A minibinder against a BolA family transcriptional regulator from Marinicella

The surface that the binder covered on this Marinicella BolA family transcriptional regulator comprised a helix bearing hydrophobic and positively charged side chains, a neighbouring strand and the loop between them. All structures and binding effects described here were computed, not measured.

Target sequence: MEPKIIEEKIKAHIDCDYIHVHSDDMRHYAATIVSPAFIGLNQLKRHRQIHQALGSVMGQEIHAMSIQAMTPDEYEQTHL

Starting binder, 71 residues: SGGYVPLKDGRVLYIGPDEDNPKLWHSYPAPKEYAEKNFPKELERAKKYQVSKKPVATIEEAFDLLEKALQ

The predicted pose of the binder on its target:
């Protein structure tokens, strides 16, 4: 599955200030997601929303995925 | 810190802090064999926090167990 399709699936459910999905083999993916929707949520709840947005594609088209989920403020602090 | 839940379909759900920036977390839903081959140190660390020995059917059920165990 093309990384852009995964990005669009996530964006359909989660308001993203930034999203980037990368894969070298179209089976194993790495995603960075920055969203104001994560404000006030712990890491488990953030990752749960992302897995819900992907649904059954996780485990079928997506064989393995590494996910990082940040608020906009957290993203700015890690990139100053 | 962190969590590990086996799934009935042979995958595992690992979630835990990044090694270099522990304020950030990663989740790795992956086939068990892939996880053992590609991130064995993270998997062994996460197994300390295994919240269920009995596999669950869905990723949603896995997150239910993790939220109960880590809250």
């Amino acid at each position: 599955m093309e990384p852009k399709i995964i990005e669009e699936k996530i964006k359909a459910h989660i308001d993203c200030d930034y999203i980037h999905v990368h894969s070298d083999d179209m089976r194993h993916y790495a995603a960075t997601i920055v969203s104001p929707a994560f404000i006030g949520l712990n890491q488990l709840k953030r990752h749960r929303q992302i897995h819900q947005a992907l649904g059954s594609v996780m485990g079928q088209e997506i064989h393995a995925m590494s996910i990082q989920a940040m608020t906009p403020d957290e993203y700015e602090q890690t990139h100053l | 810190s962190g969590g590990y839940v086996p799934l009935k379909d042979g995958r595992v759900l690992y979630i835990g802090p990044d090694e270099d920036n522990p304020k950030l977390w990663h989740s790795y839903p992956a086939p068990k064999e892939y996880a053992e081959k590609n991130f064995p140190k993270e998997l062994e660390r996460a197994k300390k926090y295994q919240v269920s020995k009995k596999p669950v059917a869905t990723i949603e059920e896995a997150f239910d167990l993790l939220e109960k165990a880590l809250q």

The binder's third strand ran beside the target strand at Ala64 to Met70, while its third helix lay against target Leu44, His47, Arg48 and His51. Each variant was made from the best design so far and compared with it.

Once methionine in place of Ile15 and proline in place of Ser27 were introduced, the binder was predicted to bind more loosely. Ile15, on the second strand, had rested against target Leu44 and His47; methionine found no lasting contact. Proline touched those residues but lost serine's hydrogen bonds to target His47, His51 and the Ile67 backbone. Lacking an amide hydrogen, proline probably paired poorly with the target strand, although either mutation could have contributed.

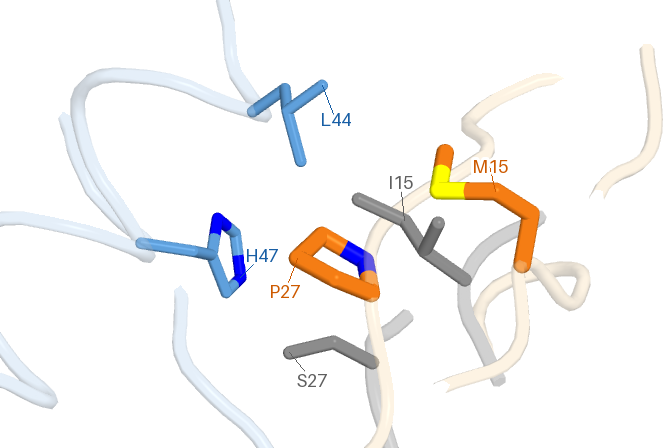
Proline in place of Ser27 and methionine in place of Ile15 near target Leu44 and His47, with old side chains gray, new ones orange and target residues blue. The close-ups each come from a single predicted structure, whose polar contacts are dashed; the text goes by what most predictions agree on, which may be fewer bonds.

With glycine in place of Ser27 and serine in place of Phe63, modelled binding was far weaker than for the starting design. No reliable pose emerged, so new contacts could not be assigned. Plausibly, glycine loosened the strand while serine removed the third helix's aromatic packing against target Leu44, His47, Arg48 and His51.

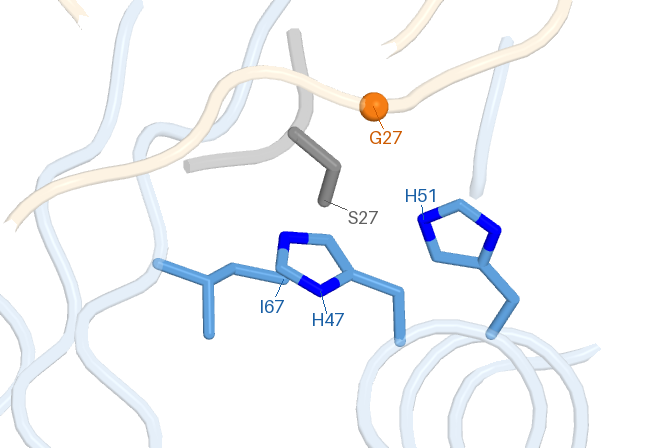
Glycine in place of Ser27, with target His47, His51 and Ile67.

When the third helix took valine in place of Ile59 and tyrosine in place of Glu67, the target was predicted to be held more weakly. Valine touched target Gly59 instead of His51 and Met58. Tyrosine hydrogen-bonded to target His51 and the His47 backbone, but gave up glutamate's salt bridges to Lys45 and Arg48. Lost packing, lost charge pairing or both may have been responsible.

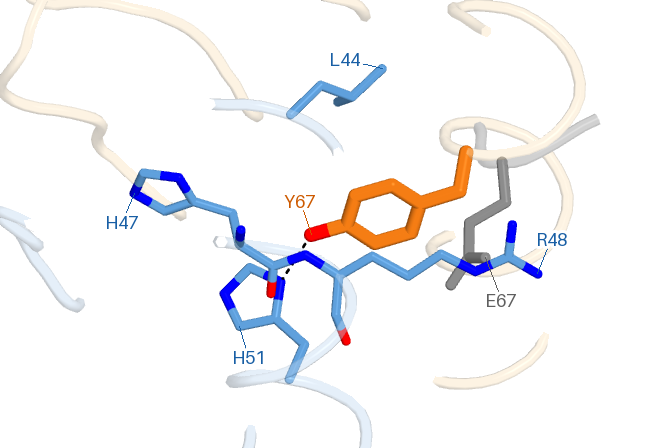
Tyrosine in place of Glu67, with target Leu44, His47, Arg48 and His51.

Carrying leucine in place of Phe63, the binder was impaired in computed binding. Leucine still met target Arg48 and His51 but no longer reached Leu44 or His47, and binder Ser27 lost its hydrogen bond to target His47. The broad phenylalanine ring apparently covered this helix face better.

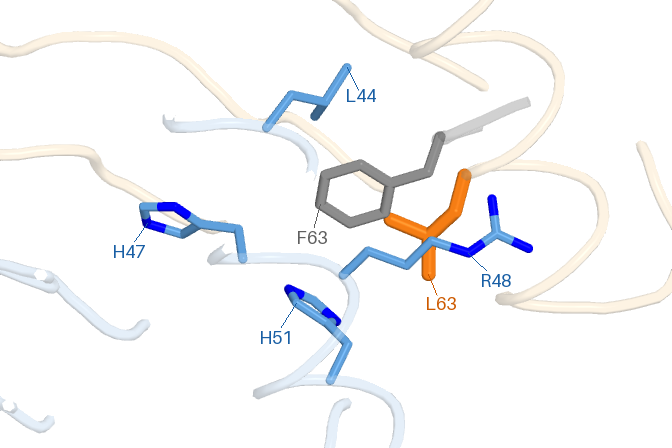
Leucine in place of Phe63, with target Leu44, His47, Arg48 and His51.

For isoleucine in place of Pro29, the predicted verdict was an improved binder. This third-strand position kept its packing against target His51 and Met58 and gained a backbone hydrogen bond with Met65. Isoleucine has the amide hydrogen that proline lacks, so extended strand pairing probably outweighed the hydrogen bonds lost from binder His26 to target Ser66 and from binder Ser27 to target His51. This became the best design so far.

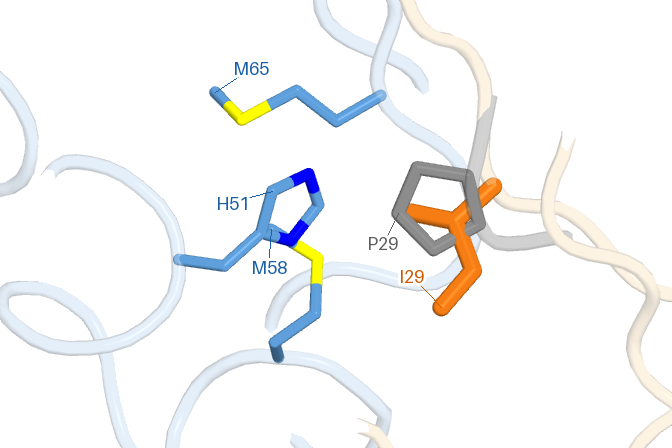
Isoleucine in place of Pro29, with target His51, Met58 and Met65.

Taking on glutamate in place of Tyr28 and lysine in place of Leu70 brought essentially no change in predicted binding. Tyrosine had leaned on target Ser66; glutamate added a hydrogen bond to it and a contact with Met65, without evident benefit. Position 70, on the third helix, only grazed target Leu44 either way. Neither mutation was kept.

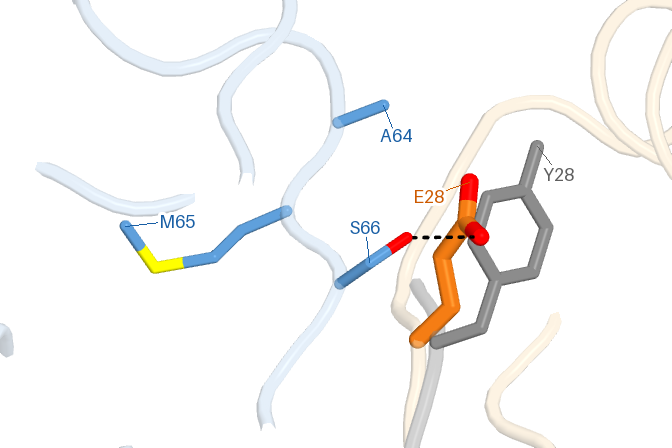
Glutamate in place of Tyr28, with target Ala64, Met65 and Ser66.

Once lysine stood in place of Glu60, the binder was expected to bind about as before. The third helix lost a salt bridge to target Arg48 and a hydrogen bond to Gln52, and now set a positive charge near that arginine. The contacts did not explain this tolerance, and glutamate was retained.

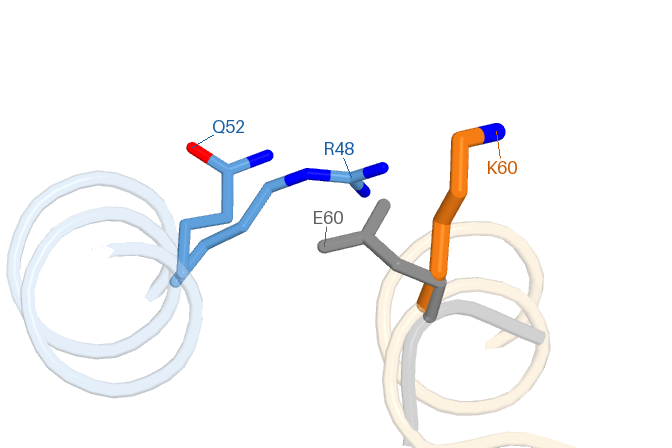
Lysine in place of Glu60, with target Arg48 and Gln52.

With threonine in place of His26 and glycine in place of Ala30, modelled binding was stronger than for the best design so far. Histidine had by then only brushed target His47, Ile67 and Gln68, whereas threonine hydrogen-bonded to Gln68. Glycine traded alanine's packing on target Ala64 for faint contact with His63 and Ala64. Threonine's hydroxyl and preference for strands may have helped, but its effect was not isolated. Both mutations were carried forward.

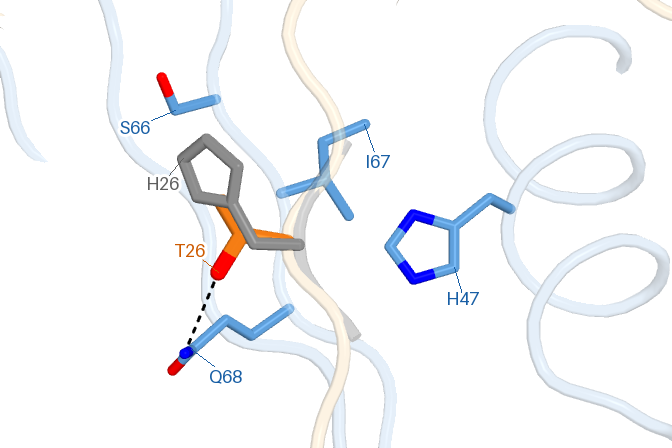
Threonine in place of His26, with target His47, Ser66, Ile67 and Gln68.

When a binder loop took asparagine in place of Asp20, the target was predicted to be held about equally tightly. Neither residue made lasting contact with the target, which probably explained why removing the charge mattered little. Aspartate stayed.

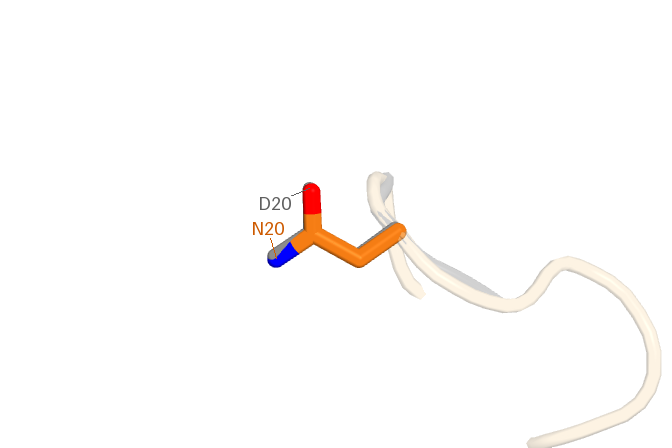
Asparagine in place of Asp20, with no target residue near enough to draw.

Carrying alanine in place of Leu66 and tyrosine in place of Leu70, the binder fell behind in computed binding. Leu66, on the third helix, had packed against target Leu44, which alanine scarcely reached. Tyrosine met target Asn42 and Leu44, while binder Ile59 lost contact with target His51. The added ring seemingly did not make up for the lost hydrophobic packing.

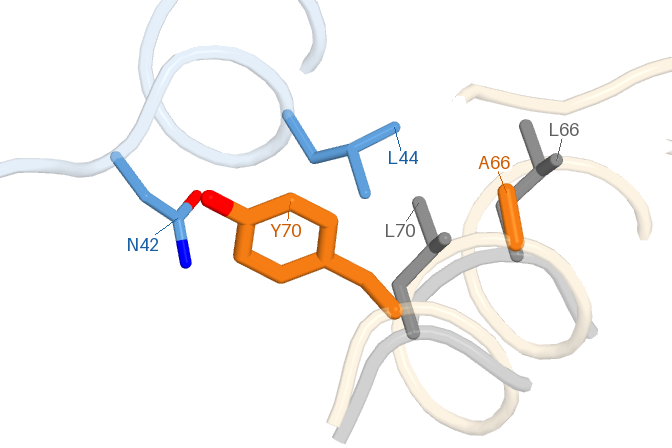
Alanine in place of Leu66 and tyrosine in place of Leu70, with target Asn42 and Leu44.

For histidine in place of Tyr28 and arginine in place of Gln50, the prediction was an improved binder. Tyrosine, by then lying against target Ala64, gave way to a ring that hydrogen-bonded to Ser66, and binder Leu70 settled against target Leu44. Loop position 50 had no steady target contact before or after, making histidine the likelier, though unproven, contributor. Both mutations were kept.

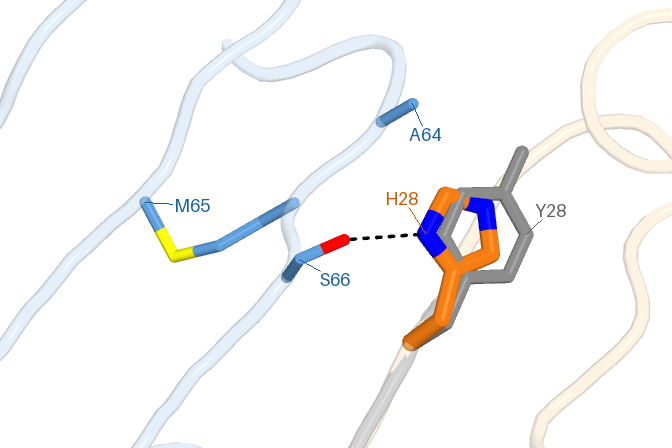
Histidine in place of Tyr28, with target Ala64, Met65 and Ser66.

Taking on threonine in place of binder His28 resulted in a large predicted loss of binding. The hydrogen bond to target Ser66 disappeared, threonine found no stable partner, and the binder sat in a different pose. That bond alone seemed an insufficient explanation, since tyrosine had also lacked it.

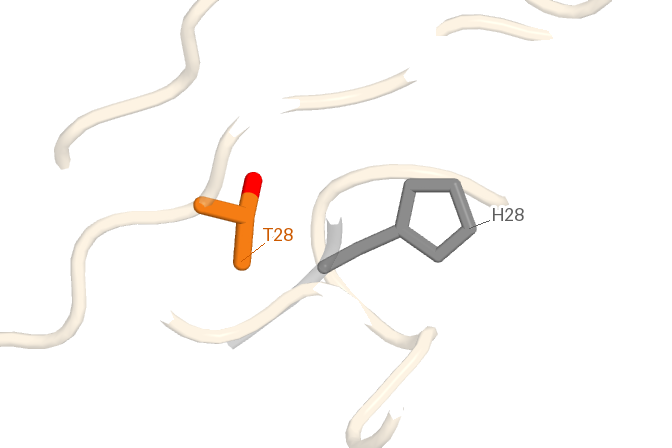
Threonine in place of binder His28, with no target residue near enough to draw.

Once glutamine stood in place of Glu67, the binder was predicted to bind much as before. Salt bridges to target Lys45 and Arg48 gave way to a hydrogen bond with Arg48, while this position's packing on Leu44 persisted. A long polar side chain therefore seemed sufficient without the charge. The mutation was not carried forward.

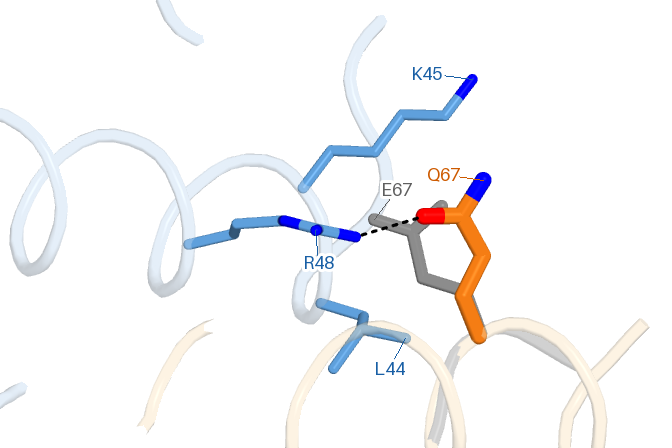
Glutamine in place of Glu67, with target Leu44, Lys45 and Arg48.

With alanine in place of Trp25, modelled binding was weaker than for the best design so far. Both residues touched target Gln43 from the third strand, and binder Ile15 and Asp18 even gained contacts with target Gln43 and Gln68, respectively. The contacts left the loss unexplained, though the large ring may have buried more surface or supported the binder's fold.

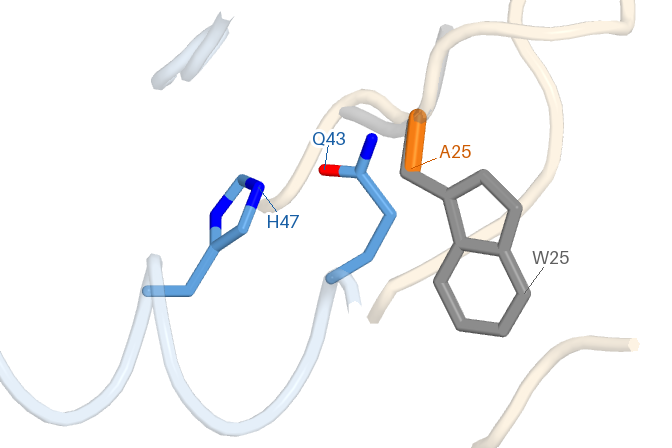
Alanine in place of Trp25, with target Gln43 and His47.

When the binder took valine in place of His28, the target was predicted to be held far more weakly. As with threonine, the bond to target Ser66 vanished, no steady contact replaced it, and the pose changed. Both residues branch at the beta carbon, unlike tyrosine, glutamate and histidine, suggesting that bulk beside the backbone fitted poorly here.

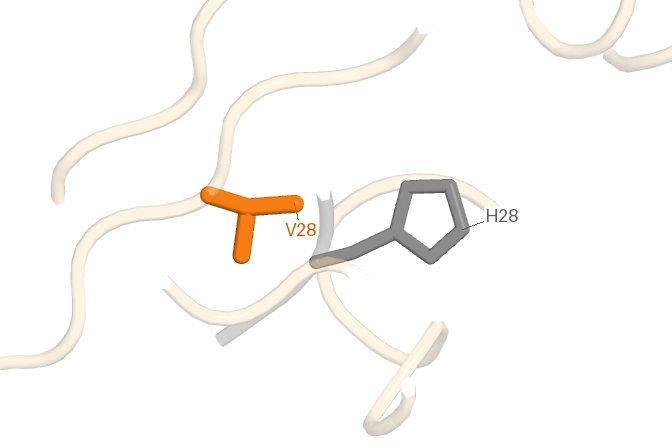
Valine in place of binder His28, with no target residue near enough to draw.

Carrying serine in place of Lys23 and valine in place of Ser27, the binder was greatly impaired in computed binding. The loop backbone at Lys23 had hydrogen-bonded to target Gln43, and Ser27 to target His47 and the Ile67 backbone. In the altered pose, neither new residue kept a contact. Valine's branching and lack of a hydroxyl may have disrupted the pairing, but the two mutations were not separated.

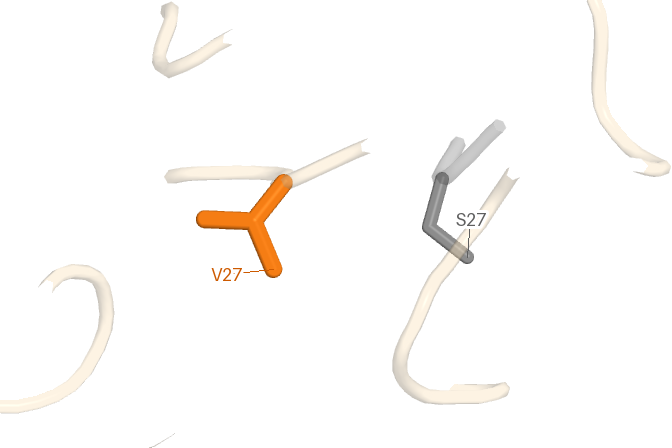
Valine in place of Ser27, with no target residue near enough to draw.

The best design overall combined Thr26, His28, Ile29, Gly30 and Arg50. It was predicted to bind far better than the starting design, with a confidently modelled interface.

Final sequence: SGGYVPLKDGRVLYIGPDEDNPKLWTSHIGPKEYAEKNFPKELERAKKYRVSKKPVATIEEAFDLLEKALQ

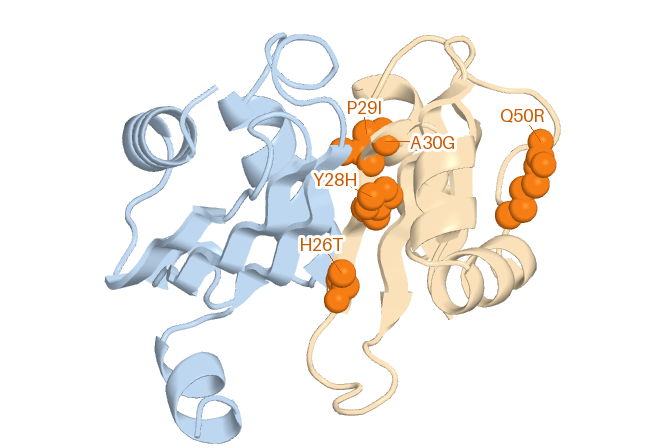
The final complex, with the target pale blue, the binder pale orange and side chains that differ from the start as orange spheres.

The predictions favored a binder strand that paired with the backbone of target Ile67 and Met65 through positions 27 and 29. Position 29 suited a hydrophobic residue with a free backbone amide, lying against target His51 and Met58. Polar side chains at binder positions 26, 27 and 28 (threonine, serine and histidine) matched target Gln68, His47 and Ser66, although 26 and 27 were only changed alongside other positions. Large aromatic residues were favored at binder positions 25 and 63, and paired mutations suggested keeping hydrophobic bulk at Ile15, Ile59 and Leu66.

Charge pairing seemed less important, as the salt bridges of either binder Glu60 or Glu67 could go at little predicted cost. The predictions argued against shrinking binder Trp25 or Phe63, against threonine or valine at position 28 and, less certainly, against proline, glycine or valine in place of Ser27.